# Mutating a minibinder against bacterial adenine phosphoribosyltransferase

The target was a bacterial adenine phosphoribosyltransferase, a purine salvage enzyme that converts adenine to AMP.

Target sequence: MLLRKKGMIDLKKFIRQIPDWPKPGINFKDISPLLQNSDAFALAVQKLCLPFAGSQIDKIAGIDARGFIFASVCAHRLKKGFIMARKKDKLPPKVVSTKYALEYSENELEIQIDSVKQGENVLIIDDVLATGGTTKATAELIETLGGNIVGYSFLIELTGLKGRKMLSKYKINSIIKYKW

Starting binder, 63 residues with two helices: QHLFTKEQVQEMIDIVLELGDKMQEYNDDGDDSEDDKAYKRFMTIVQIRVLDILLAEFLAIDQ

In silico complex, binder last:
């Protein structure tokens, strides 16, 4: 028996692609239409966090700035604490920092020393998996503090940038896929 | 007393997520009629509501 062909809403239709912004060669994925639609937003949050509901999670980490949106809501839904991973000089001391490569620059990422306790299990949630650099940096900061990585959950995966290979040590969930 | 274990509720969550993904795969590439848009929204709301209930059950078992 075949399923009915009418389907469900397609979250991909709520992502606006902006070619050559902010620079030539970048095809920016604008998530604003998804955030502005309550059904799309609710469904995205569910698809981000519910595959991990049965996992042993103590904290959920989000990455500066759009990752905070999804990670904080998912942490609230799963009744877990939320950790901010921020760019240099955005968090009050004391912090641990690490460097990561951006496409056109280098930057530092920080978490507070008391955000993760030894042995705590952390799920990392972000909006886009591109090269995986910022996500790997966040995982390294958490591991430096003695935490364990449960896995990674992303709204968007840019499969052509091979970030999944960089993060292959742990479970990876992604909802919307683009080659680029 | 709970009717289901945590593991059983997680399995129900996974099944509902998989069904939603399969239903999305049946979307046509063409423009939706107004009836098609309404149906898609209705089915999406049903999935959201079922998953909210299942999560609430899952969290109640942990307490």

The site on the target comprised a loop from Arg4 to Asp10, a helical face from Asp39 to Leu50, the following loop through Gly54, and a patch around Arg77. Each variant was compared with the parent sequence, meaning the best design so far. All structures and binding effects here are model predictions, and experiments might show otherwise.

## 1. Leu17Trp

Think of Leu17Trp as a predicted downgrade to binding. Leu17, in the binder's first helix, had nestled against target Lys47, Leu50 and Pro51. The variant could not be placed reliably on the target, suggesting that tryptophan was too bulky for this spot.

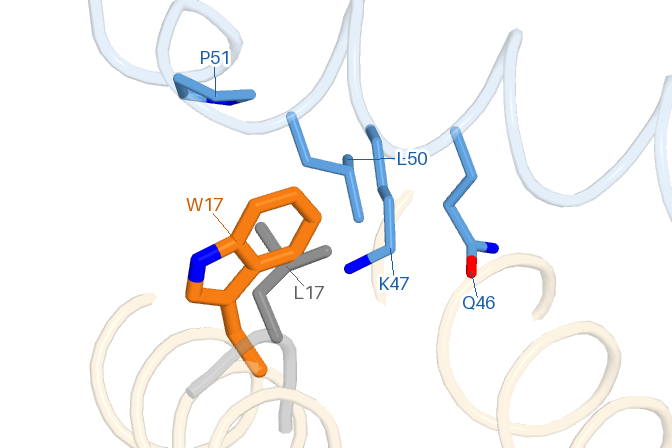
Leu17Trp near target Gln46, Lys47, Leu50 and Pro51, with the old side chain gray, the new one orange and target residues blue. Only one of the repeated predictions is pictured each time, with dashes for its possible hydrogen bonds; only those that persist from model to model count as bonds in the text.

## 2. Tyr26Thr

For Tyr26Thr, the model expected binding to hold. Tyr26, late in the first helix, only grazed target Lys5, and threonine merely brushed Lys5, Lys6 and Gly7. One marginal contact apparently served as well as another, and tyrosine stayed.

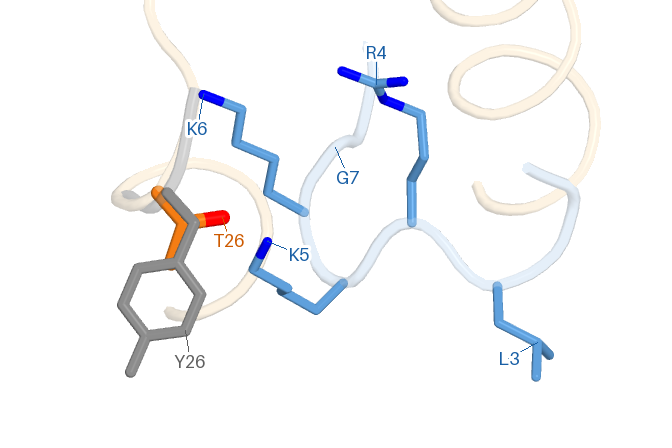
Tyr26Thr beside the target stretch from Leu3 to Gly7.

## 3. Thr44Arg

Introduced into the parent sequence, Thr44Arg produced a large loss in predicted binding. Thr44, in the second helix, had rested on target Met8 and Ile9 and hydrogen-bonded to the Ile9 backbone. Arginine left no dependable binding pose, probably because a long, charged side chain could not fit where a short hydroxyl had reached the main chain.

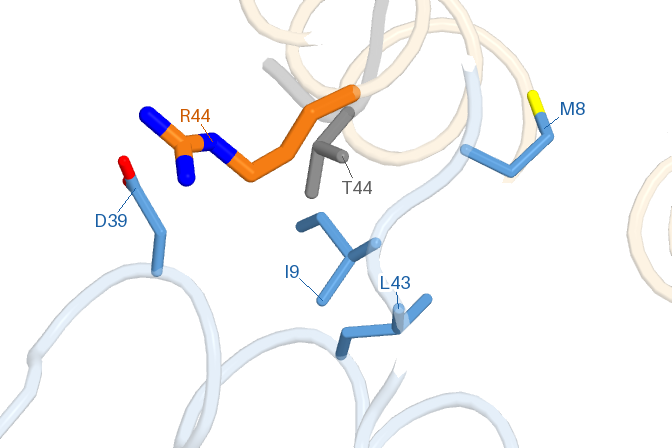
Thr44Arg with target Met8, Ile9, Asp39 and Leu43.

## 4. Asp52Leu

Asp52Leu fell far short of the parent sequence in predicted binding. From the second helix, Asp52 had made a hydrogen bond to target Gln46 and a salt bridge with Arg77. Leucine can form neither, which may explain why the model found no convincing complex.

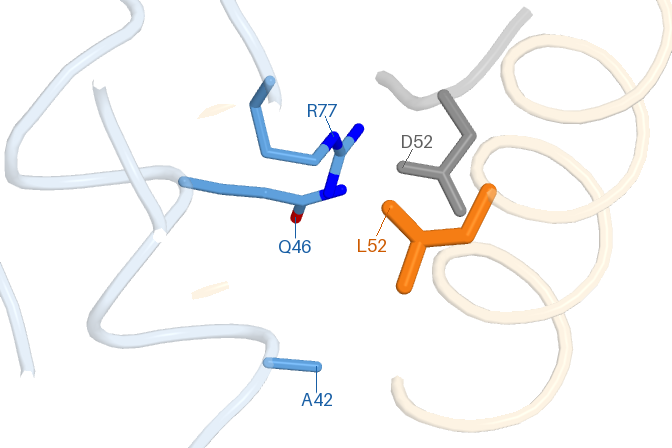
Asp52Leu, laid onto the earlier design's pose, with target Ala42, Gln46 and Arg77.

## 5. Gln24Ala

Gln24Ala was a neutral mutation for modelled binding. Gln24, in the first helix, had leaned on target Asp10 and hydrogen-bonded to it, whereas alanine scarcely reached Met8 and Ile9. Binder Tyr39 also lost its packing on target Arg4. The hydrogen bond thus seemed to add little, as is common where water competes for polar groups. The parent sequence was kept.

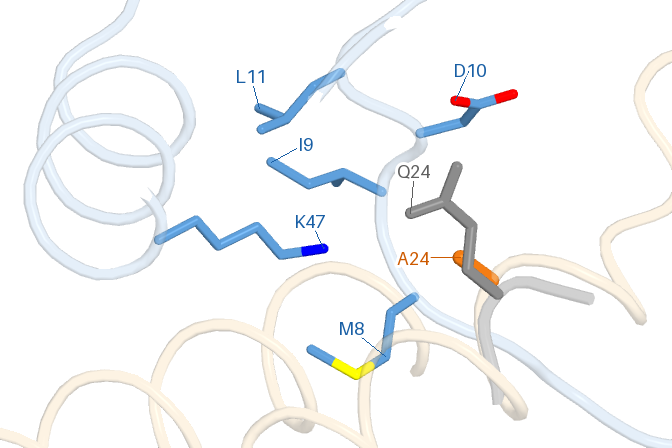
Gln24Ala with target Met8, Ile9, Asp10, Leu11 and Lys47.

## 6. Lys22Gln

With Lys22Gln, binding was expected to stay level. Neither side chain at this first-helix position kept a lasting contact with the target, so removing the charge presumably mattered little. The mutation was not adopted.

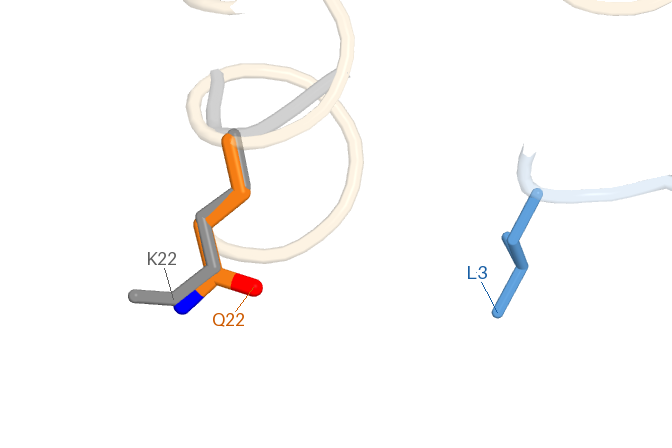
Lys22Gln with target Leu3.

## 7. Phe58Met

Phe58Met brought a large gain in computed binding and gave a new parent sequence. Near the end of the second helix, both side chains lay against target Ala53 and Gly54. Binder Gln10 gained a hydrogen bond to the Ala53 backbone, while binder Tyr39 and Ile48 lost packing on target Arg4 and Ala42, respectively.

Alanine and glycine present a surface that is mostly backbone, and flexible methionine may have followed it better than a rigid ring. The contacts alone did not explain the size of the gain.

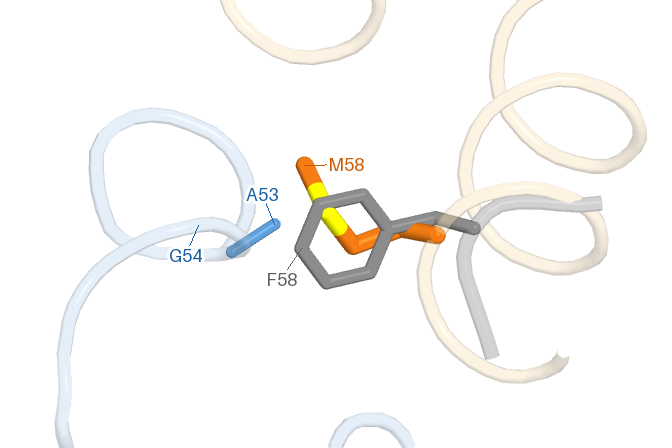
Phe58Met with target Ala53 and Gly54.

## 8. Ile45Leu

Ile45Leu matched the parent sequence in predicted binding and was set aside. Both isomers only skimmed target Asp39 from the second helix, so moving the side chain's branch point probably changed little at the interface.

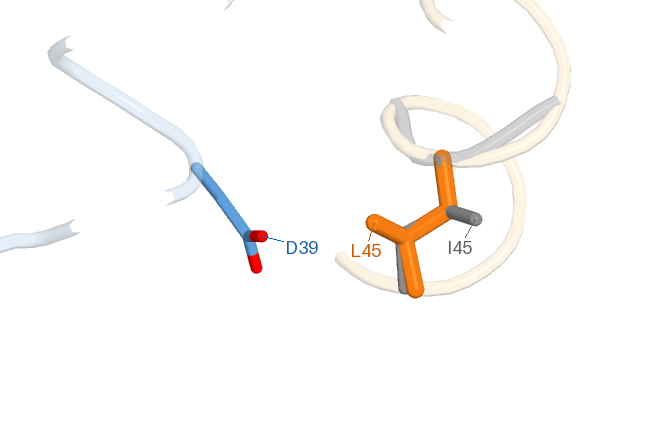
Ile45Leu with target Asp39.

## 9. Lys6Asn + Arg41Ala

Think of Lys6Asn + Arg41Ala as a step down in predicted binding. Binder Lys6, early in the first helix, had packed against target Gly54, which asparagine hardly reached. In the second helix, alanine gave up the salt bridge from Arg41 to target Asp39 and made no steady contact. Binder Ile48 regained packing on target Ala42. Either mutation, or both, could have caused the decline.

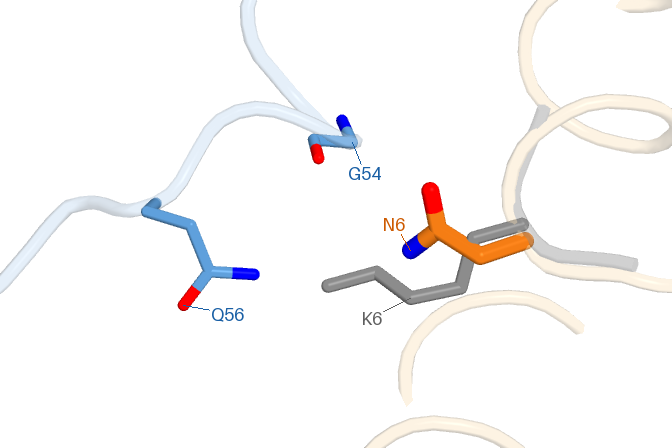
Lys6Asn, one of the pair, with target Gly54 and Gln56.

## 10. Arg41Ile

For Arg41Ile, the model expected essentially unchanged binding, so arginine stayed. Isoleucine made only glancing contact with target Asp39, and binder Asp36 lost its packing and salt bridge with target Lys6. The Arg41 salt bridge therefore looked dispensable. This cast suspicion on Lys6Asn in the previous variant, although alanine and isoleucine need not behave alike.

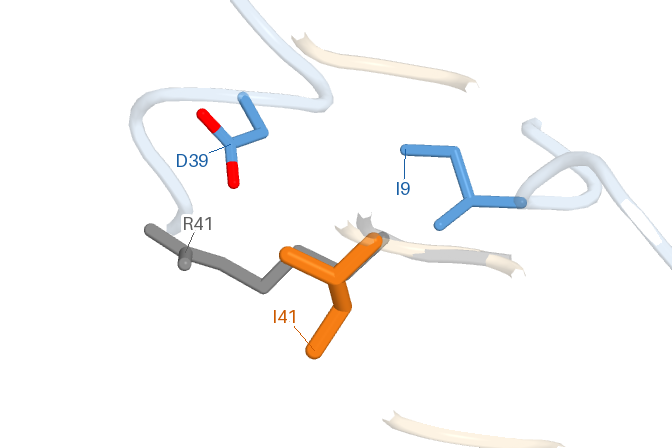
Arg41Ile with target Ile9 and Asp39.

## 11. Asp52Gly

In the parent sequence, Asp52Gly caused a steep loss of predicted binding, with no trustworthy pose. Glycine removed the carboxylate that engaged target Gln46 and Arg77, and it can also loosen a helix. Since helix-friendly leucine had fared similarly, the missing polar bonds were the likeliest shared cause.

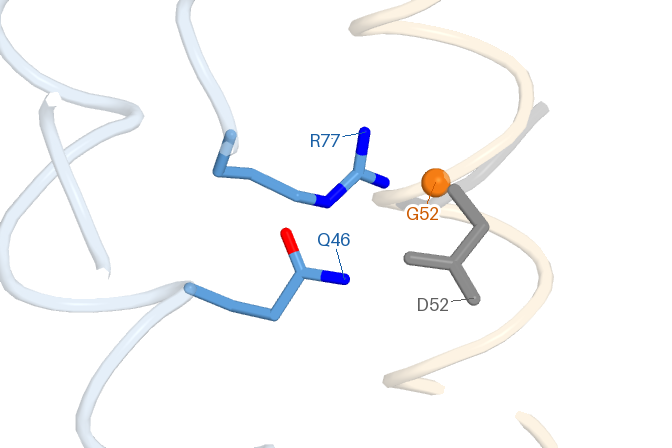
Asp52Gly with target Gln46 and Arg77.

## 12. Gln10Leu + Ile48Ala

Gln10Leu + Ile48Ala greatly underperformed the parent sequence in modelled binding. Gln10, in the first helix, had hydrogen-bonded to the backbone of target Leu50, Pro51, Ala53 and Gly54. Ile48, in the second, had packed against target Asp39, Leu43 and Gln46, with a backbone hydrogen bond to Gln46.

The variant had no reliable placement. Leucine lacks glutamine's amide and alanine lacks isoleucine's bulk, but their separate costs could not be resolved.

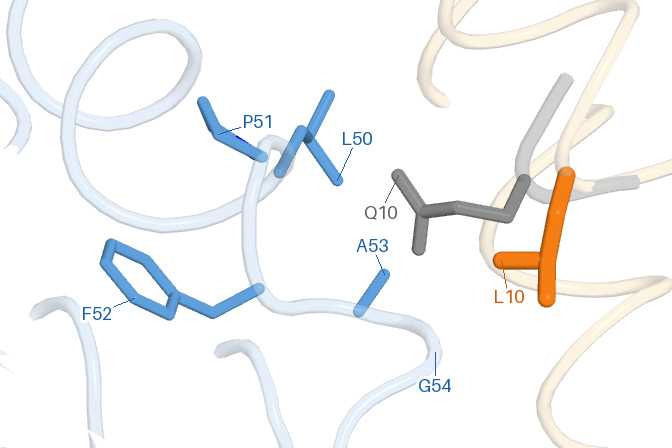
Gln10Leu, one of the pair, with the target stretch from Leu50 to Gly54.

## 13. Asp31Glu + Lys40Met

Asp31Glu + Lys40Met was a predicted upgrade, and both mutations entered the parent sequence. In the binder's loop, Asp31 had made no steady contact, and glutamate just touched target Lys6. In the second helix, Lys40 had rested on target Met8 but lay near the like-charged Lys13. Methionine removed that charge and packed against target Lys6, Met8 and Ile9.

Nearby, binder Asn27 gained packing on target Lys6, and the backbone of binder Asp28 gained hydrogen bonds to target Lys5 and Lys6, although binder Asp36 lost its salt bridge. Less repulsion and a closer fit between the loops were plausible reasons, but neither mutation was tested alone.

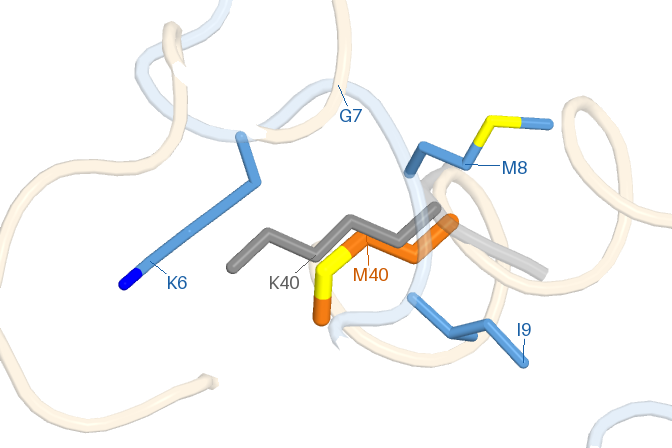
Lys40Met, one of the pair, with target Lys6, Gly7, Met8 and Ile9.

## 14. Gln24Val

For Gln24Val, the model expected binding to rise, and valine was carried forward. In this parent sequence, Gln24 only packed against target Asp10. Valine kept that contact and added Met8, though binder Asn27 and Tyr39 lost packing on target Lys6 and Gly7, respectively. Alanine had been neutral in an earlier background, so valine's branched, nonpolar bulk may have filled space that a lone methyl could not.

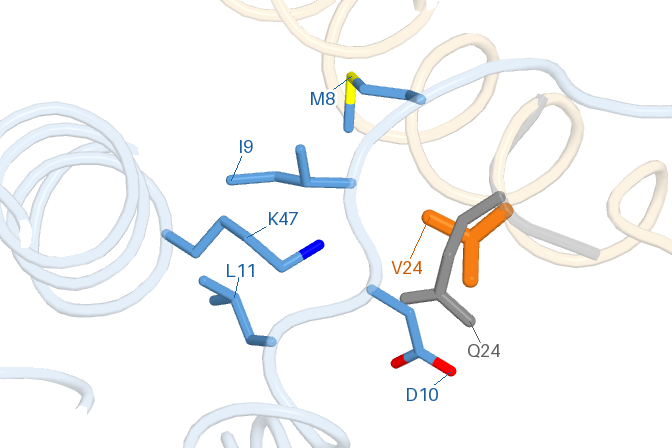
Gln24Val with target Met8, Ile9, Asp10, Leu11 and Lys47.

## 15. Tyr39Leu

Introduced into the parent sequence, Tyr39Leu sharply reduced predicted binding and was dropped. Tyr39, in the second helix, had lain against target Arg4 and Lys6, whereas leucine touched Met1 and Arg4. An aromatic face suits long, positively charged side chains, and leucine probably could not support this stretch in the same way.

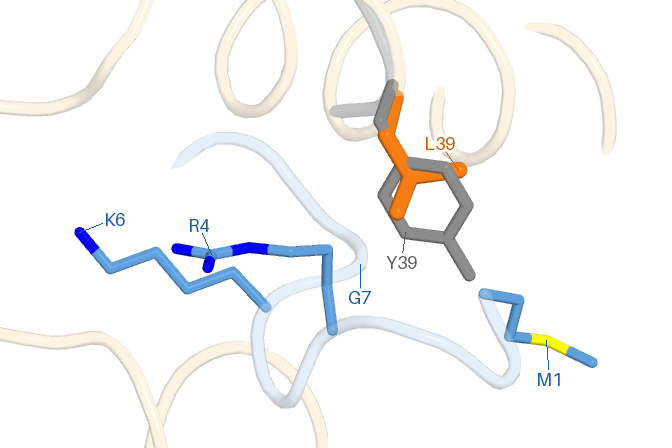
Tyr39Leu with target Met1, Arg4, Lys6 and Gly7.

## What the predictions favor

The best design was variant 14, carrying Gln24Val + Asp31Glu + Lys40Met + Phe58Met. Its interface was confidently modelled, and its predicted binding far exceeded that of the starting binder.

Final sequence: QHLFTKEQVQEMIDIVLELGDKMVEYNDDGEDSEDDKAYMRFMTIVQIRVLDILLAEMLAIDQ

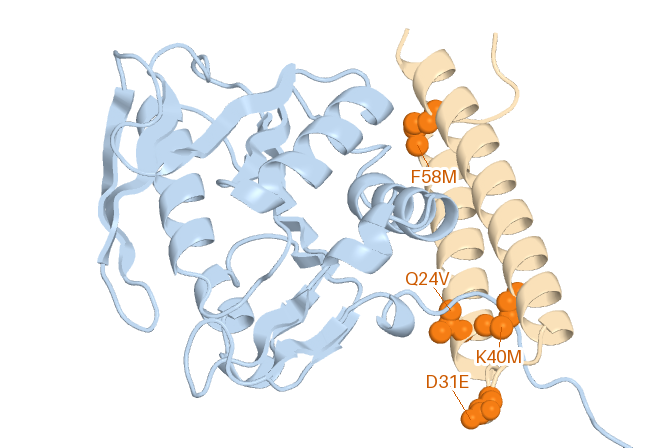
The final complex, with the target pale blue, the binder pale orange and side chains that differ from the start as orange spheres.

Along the target's N-terminal loop, the predictions favored aromatic Tyr39 against Arg4 and Lys6, compact Thr44 at the Ile9 backbone, and nonpolar Val24 beside Met8. Uncharged Met40 also suited this loop, though it was tested only with Glu31. Further along the site, they favored Leu17 against target Leu50 and Pro51, acidic Asp52 between target Gln46 and Arg77, and flexible Met58 over target Ala53 and Gly54. Binder Gln10 and Ile48 were worth keeping on their joint evidence.

Binder positions 22, 26, 41 and 45 each tolerated the single mutation tried. The predictions argued against oversized side chains at 17 and 44, against trading the ring at 39 for leucine, and against removing the carboxylate at 52.